# Shaping a minibinder for an archaeal ArsR-type protein

Oily and aromatic side chains share this target's helices with charged ones. A binder has to cover the greasy patches without stranding a charge that would rather stay in water.

The target is an archaeal HTH arsR-type domain-containing protein: MFDIMRIISGRRYEILGLLRGELQPSEISLKLGITRQGVERHLNILNSYLLVNKLKRNGRVYYKLSVYGEFLFQTINDLNEKFITKIREDYYSEKNRIYNLLINGEIDRDRYDSMVNELRSSYRKYFGLI

The starting binder has 80 residues: MDKEEIKELIEFLKAIRKYNPPNKPFLTEVIEELEAMLNGGGPPPTPPPSFPLESIIKLAIKALKVFKNLEKKTKKKRKK

Structure prediction before any mutation:
């Protein structure tokens, strides 16, 4: 049903992000550290799904997001940012609450350290993102 | 939103989750809320928390419409 979501994942998602500006395949290859041939294969796939436009100027080939590619990339990026922002806010809000318990004398240092460790453990799967 | 729209949105979010790993933990929570609504266990709306669940759902609905249009266009192009 949503085959296009498979197409816009992994390296192709990274390429879409770079193509918010106009780039040649060689520039994409340098930025991502993959072969020129691999980049061109990804770009052909994205083009066949109407997500990027191929441009020719002065004998050189450039790529940029299509209207559809721009909308889809921005949509997924906005979802990511909303989720990351919410998780970050919740983590630091709870951490601050625990700190206030220490400052107010409601818990000692050992209890504070334990509660912060428990908080970090419950958020461990998010730490690469917050 | 009716049951068919909820089901379609769940399928869409599961596809995003499967192919966009950075969102996986966050999307699981959203999908579970929608599955609860679908199974008839949803209470009347309480005042929402400050979490932007409703705005996320609205954004996902807009994205779903664009994805469906692109799948139609790519199917037509591949038939050539």
């Amino acid at each position: 049903m949503f085959d296009i979501m498979r197409i816009i994942s992994g390296r192709r998602y990274e390429i879409l992000g770079l193509l918010r500006g106009e780039l040649q395949p060689s520039e994409i290859s340098l930025k991502l550290g993959i072969t020129r041939q691999g980049v061109e294969r990804h770009l052909n796939i994205l083009n066949s799904y109407l997500l990027v436009n191929k441009l020719k100027r002065n004998g050189r080939v450039y790529y940029k997001l299509s209207v559809y590619g721009e909308f889809l990339f921005q949509t997924i990026n906005d979802l990511n940012e909303k989720f990351i922002t919410k998780i970050r806010e919740d983590y630091y809000s709870e951490k601050n609450r625990i700190y206030n318990l220490l400052i107010n004398g409601e818990i000692d240092r050992d209890r504070y350290d334990s509660m912060v460790n428990e908080l970090r453990s419950s958020y461990r799967k998010y730490f690469g993102l917050i | 939103m009716d049951k068919e729209e909820i089901k379609e949105l769940i399928e869409f979010l599961k596809a995003i989750r499967k192919y966009n790993p950075p969102n996986k933990p966050f999307l699981t929570e959203v999908i579970e809320e929608l599955e609860a609504m679908l199974n008839g266990g949803g209470p009347p709306p309480t005042p929402p928390p400050s979490f932007p669940l409703e705005s996320i759902i609205k954004l996902a609905i807009k994205a779903l419409k664009v994805f469906k249009n692109l799948e139609k266009k790519t199917k037509k192009k591949r038939k050539k």

Every structure and effect here comes from computer prediction, with nothing measured. Each round makes substitutions in the template, the best design so far, and is compared with it. Residues belong to the binder unless marked as the target's.

## The binder's helices and loops

Round 1. Does F51W gain or lose affinity?

Prediction: neither. The model cannot place the starting binder reliably. The larger tryptophan in this loop does rest against target I87, but brings no overall advantage, so the template stays.

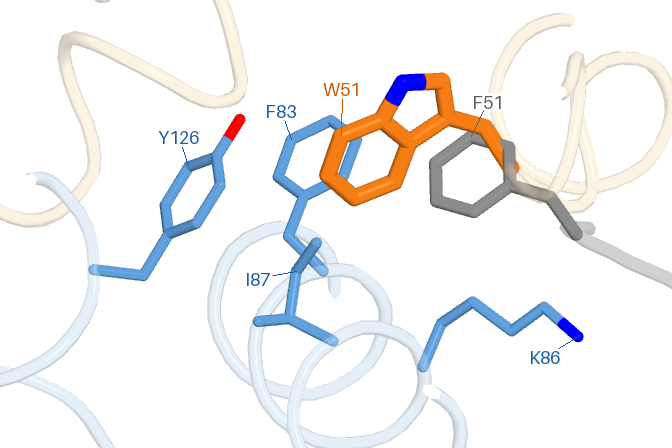
F51W near target F83, K86, I87 and Y126, with the old side chain gray, the new one orange and target residues blue. The close-ups each come from a single predicted structure, whose polar contacts are dashed; the discussion ignores those that don't recur across predictions.

Round 2. Would F12Q, L70Q and E71K hurt binding?

Prediction: yes. Two hydrophobic side chains in helices 1 and 3 turn polar, and a charge reverses. Neither design docks convincingly, so contacts cannot explain the drop.

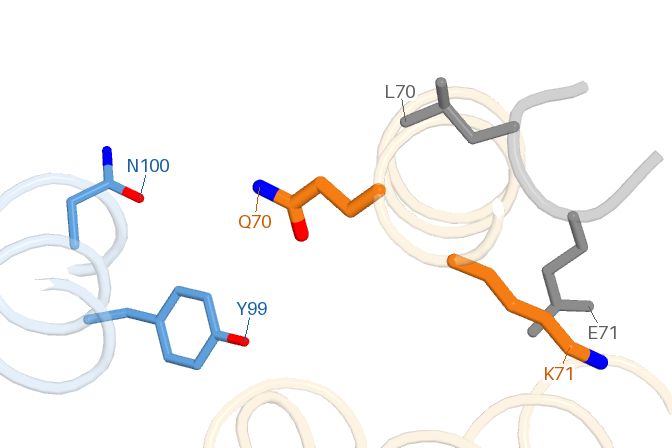
L70Q and E71K, with target Y99 and N100.

Round 3. How does a variant with F12M, F51L and L70Y fare?

Prediction: worse. These side chains stay largely hydrophobic while changing shape, but the placement remains too uncertain to show a cause.

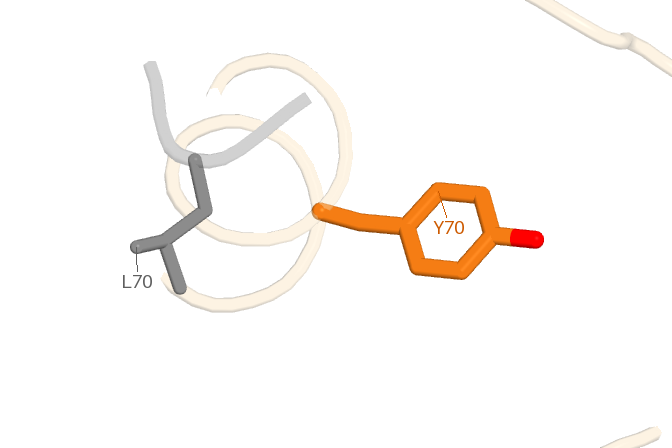
L70Y, with no target residue close enough to draw.

Round 4. Do L27G and V66D raise or lower affinity?

Prediction: they lower it. There is still no dependable pose. Glycine and aspartate both tend to weaken helices, so helices 2 and 3 may suffer.

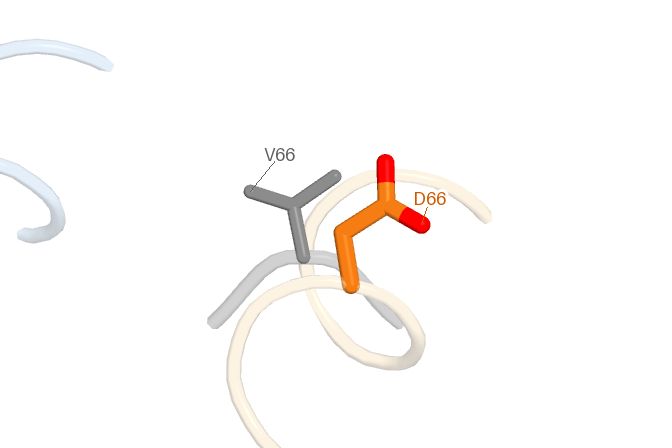
V66D, with no target residue within drawing range.

Round 5. Would N20M and E29D harm binding?

Prediction: no, they should help. A credible complex appears. M20, in the loop after helix 1, lies against target I76, L79, N80 and F83, a mostly oily patch suited to flexible methionine. D29, in helix 2, forms a salt bridge with target K125 and a hydrogen bond to target Y126. Either substitution could be responsible, and both enter the template.

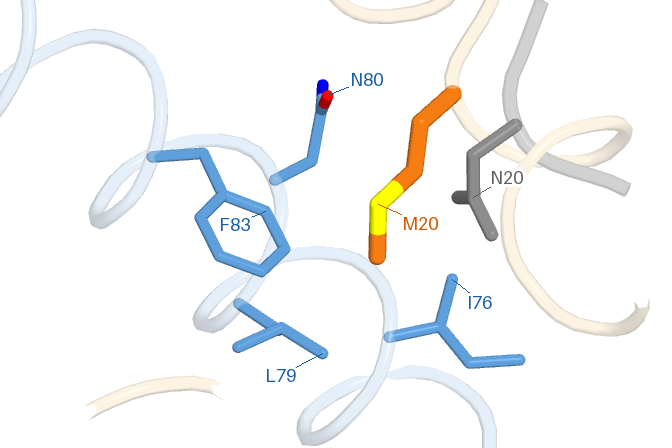
N20M beside target I76, L79, N80 and F83.

## Along helices 1 and 3

Round 6. How do F12L, Y19V and S50L compare with the template?

Prediction: about equally. Position 12 loses a faint touch on target F2. V19 gives up tyrosine's hydrogen bond to the target M5 backbone, but packs against target I8 and Y13. In the loop, L50 meets target S122, and its backbone hydrogen-bonds to target Y123. Gains and losses may cancel, and none is kept.

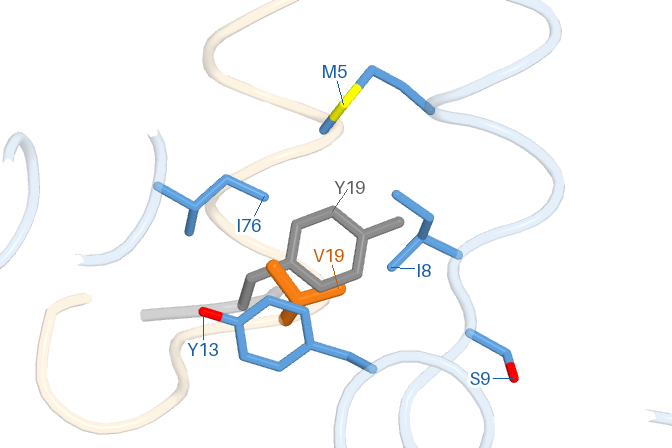
Y19V among target M5, I8, S9, Y13 and I76.

Round 7. Does E71F gain or lose affinity?

Prediction: it loses a great deal. E71, in helix 3, sits near the like charge of target D3, yet hydrogen-bonds to the backbone of target D3 and I4. Phenylalanine cannot make those bonds, and the pose becomes unreliable. They seem to outweigh the repulsion.

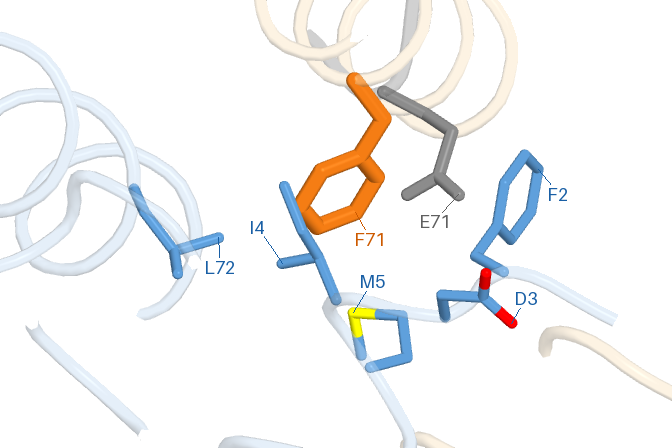
E71F overlaid on the earlier pose, near target F2, D3 and I4.

Round 8. Would T74I hurt binding?

Prediction: no, it should help. Threonine in helix 3 contacts target Y68, while isoleucine reaches both that ring and target Y49. A larger, fully nonpolar side chain plausibly suits these aromatics better. R78 also gains a hydrogen bond to the target S48 backbone. I74 is carried forward.

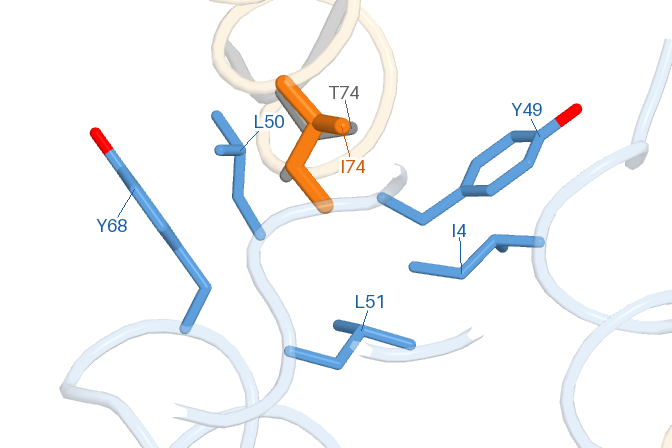
T74I near target I4, Y49, L50, L51 and Y68.

Round 9. How does I56H fare?

Prediction: worse. Both side chains at this helix 3 position meet target F83 and K86, so the direct contacts explain little. Elsewhere, M20 slips off target L79, hinting at a shifted fit.

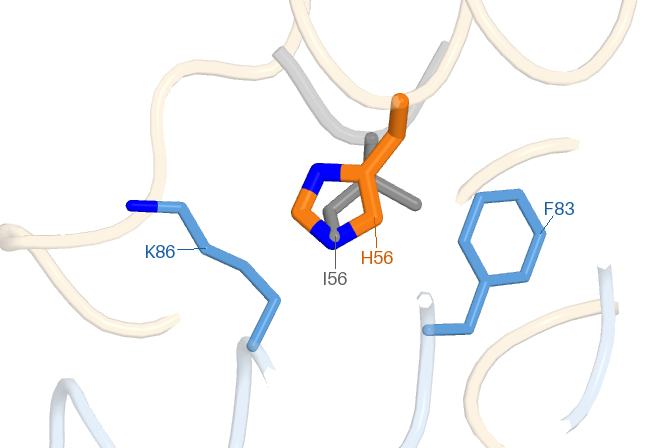
I56H against target F83 and K86.

## Around the binder's second helix

Round 10. Do E8L and D29H strengthen or weaken binding?

Prediction: they weaken it sharply. Position 8, in helix 1, only grazes target M1 and F2 either way. H29 loses aspartate's links to target K125 and Y126, and F26 and F51 also leave that tyrosine. The missing negative charge is the likelier cause, though it is not tested alone.

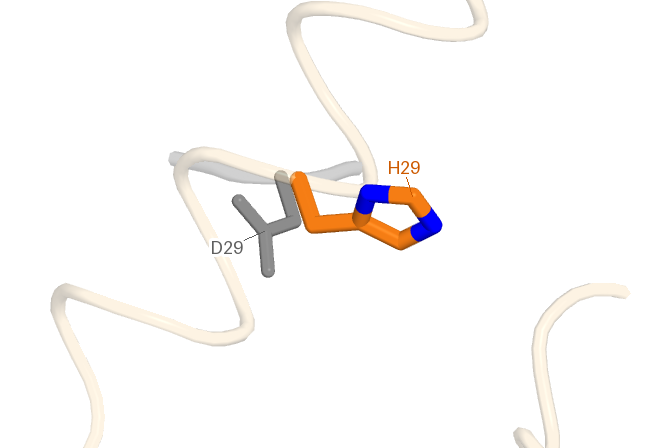
D29H, with no target residue near enough to show.

Round 11. Would E11N, M20A and P52I hurt?

Prediction: yes, badly. N11 lets go of target F2, and loop residue I52 loses proline's contact with target D90. Alanine at 20 merely brushes target N80, apparently too short to cover methionine's patch. All three losses may contribute.

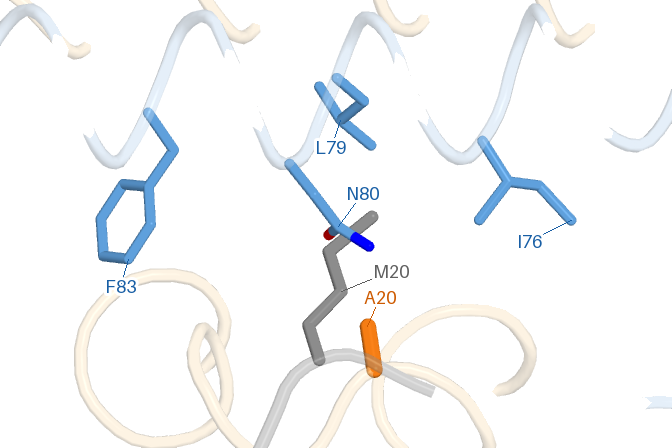
M20A facing target I76, L79, N80 and F83.

Round 12. How do F26Y, I56H and L64M fare together?

Prediction: better. Y26, in helix 2, keeps target I87 and Y126 and adds target F83. H56 now meets target K86 and I87 and hydrogen-bonds to target D90, which isoleucine cannot do. M64 retains leucine's contact with target F2. All three join the template. I56H was unfavorable alone, so its value may depend on context, or its companions may offset it.

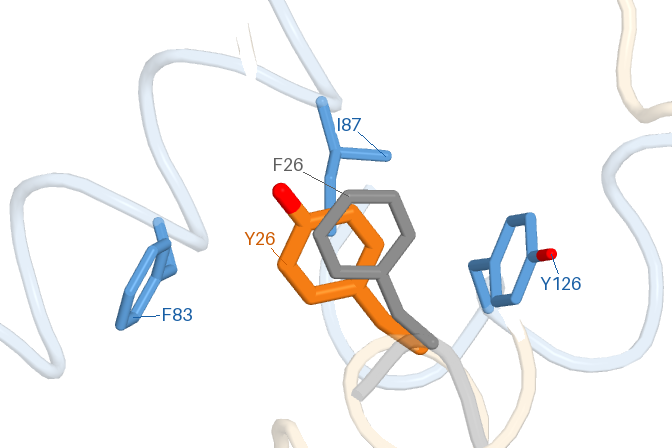
F26Y with target F83, I87 and Y126.

Round 13. Do Y26M and D29W gain or lose affinity?

Prediction: they lose heavily. M26 reaches the same three target residues as tyrosine, but bulky, neutral W29 holds no lasting contact. Again a steep drop accompanies loss of the salt bridge to target K125.

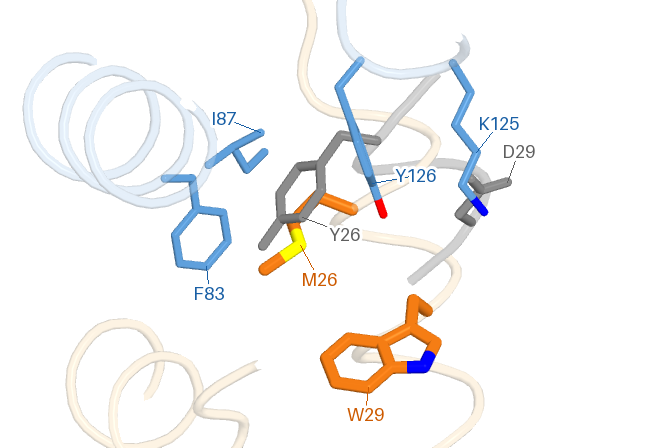
Y26M and D29W near target F83, I87, K125 and Y126.

Round 14. Would Y26F and K73I harm binding?

Prediction: yes. F26 keeps tyrosine's partners, and I73, in helix 3, packs against target Y68, which lysine only skimmed. These contacts do not account for the decline, and the lost hydroxyl cannot be separated from the lost charge.

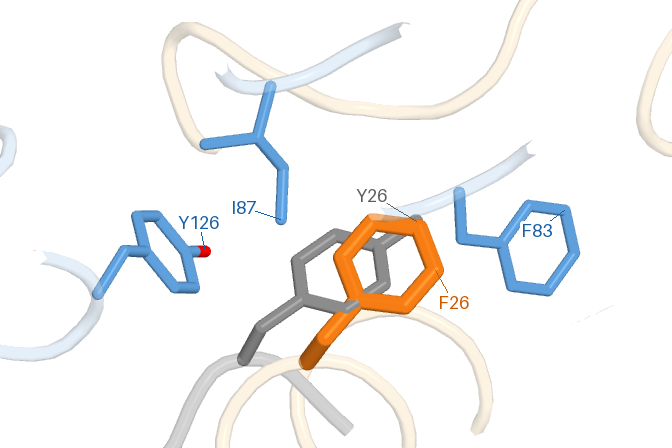
Y26F beside target F83, I87 and Y126.

## The loops and neighboring helices

Round 15. How does a variant with M20S and S50G fare?

Prediction: worse. Small, polar S20 abandons methionine's whole patch, the probable cost. G50 trades serine's hydrogen bond to target S122 for one from its own backbone to target Y123.

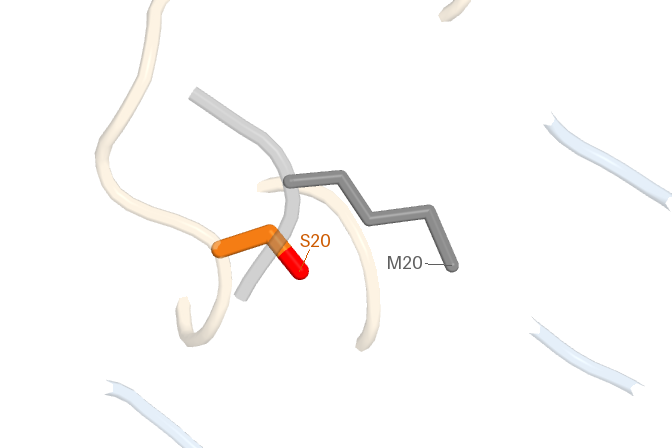
M20S, with no target residue close enough to appear.

Round 16. Do Y19N and M20T raise or lower affinity?

Prediction: they lower it greatly. N19 stays by target M5 and S9 and gains a backbone hydrogen bond with target G10, but loses tyrosine's packing on target I8 and Y13. T20 touches target Y13 and I76 while leaving target L79, N80 and F83. Two smaller, polar side chains probably bury too little surface.

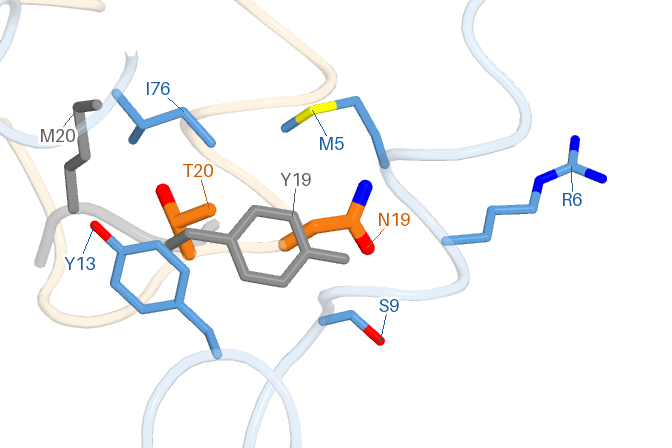
Y19N and M20T near target M5, R6, S9, Y13 and I76.

Round 17. Would L70P hurt binding?

Prediction: yes, severely. Leucine nestles against target I4, F71 and L72, whereas the proline variant has no trustworthy pose. Proline probably both disrupts helix 3 and leaves this hydrophobic cluster uncovered.

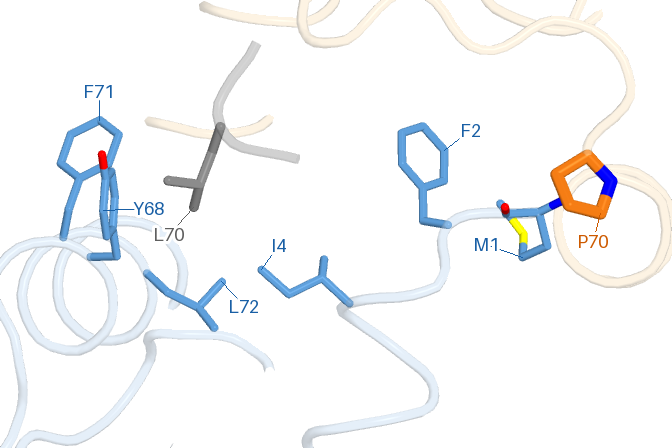
L70P overlaid on the earlier pose, near target I4, Y68, F71 and L72.

Round 18. How do I16A, D29G and I74V fare?

Prediction: far worse. The template's I16 contacts target M5 and I76, D29 pairs with target K125, and I74 leans on target Y68. With all three shortened, the model no longer settles on a pose, and no single substitution can be blamed.

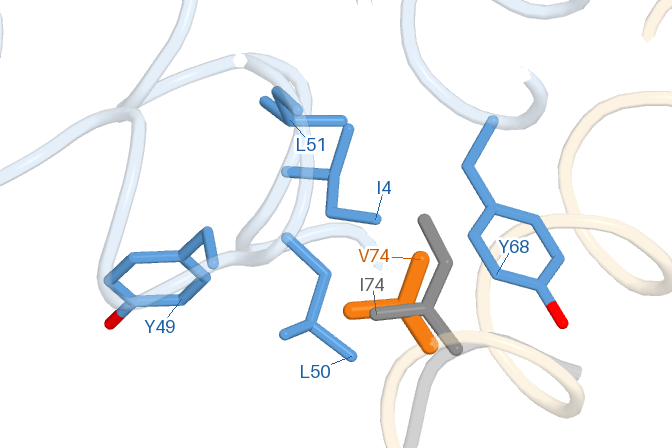
I74V near target I4, Y49, L50, L51 and Y68.

Round 19. Does N23F gain or lose affinity?

Prediction: it gains. Asparagine in helix 2 hydrogen-bonds to target N80. Phenylalanine gives up that bonding but packs against target N80, F83, I84 and L129, and F12 and L13 gain hydrophobic contacts too. Covering oily surface seems worth more here than polar bonds that water can also supply. F23 is kept.

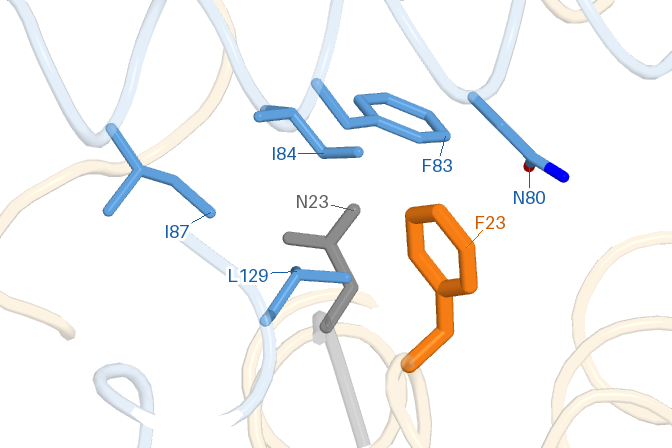
N23F among target N80, F83, I84, I87 and L129.

## What this target wants

The best design carries N20M, N23F, F26Y, E29D, I56H, L64M and T74I. It has a confident modelled interface and is predicted to bind far better than the start.

Its sequence is: MDKEEIKELIEFLKAIRKYMPPFKPYLTDVIEELEAMLNGGGPPPTPPPSFPLESHIKLAIKAMKVFKNLEKKIKKKRKK

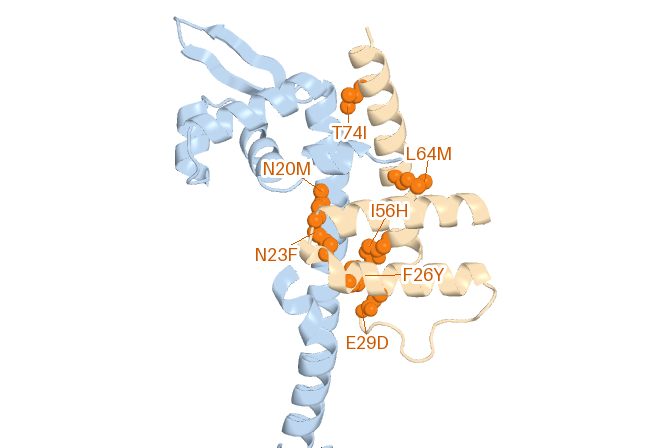
The final complex, with the target pale blue, the binder pale orange and side chains that differ from the start as orange spheres.

The predictions favor broad hydrophobic coverage. F23 and Y26 set aromatic rings against target F83, while long, flexible M20 ends up on target Y13 and I76. F12 and F67 cover target F2, M5 and I76. Further along helix 3, leucine suits position 70 against target F71 and L72, and isoleucine suits position 74 against target Y68.

They also favor two acidic anchors: D29 for target K125 and Y126, and E71 for the target backbone around D3 and I4. Histidine at 56 and methionine at 64 are less certain preferences, having succeeded only as part of a group.

The changes to avoid, by these predictions, are proline at 70 and phenylalanine at 71. Shrinking M20 and removing the charge at 29 also accompany losses every time, although always alongside other substitutions.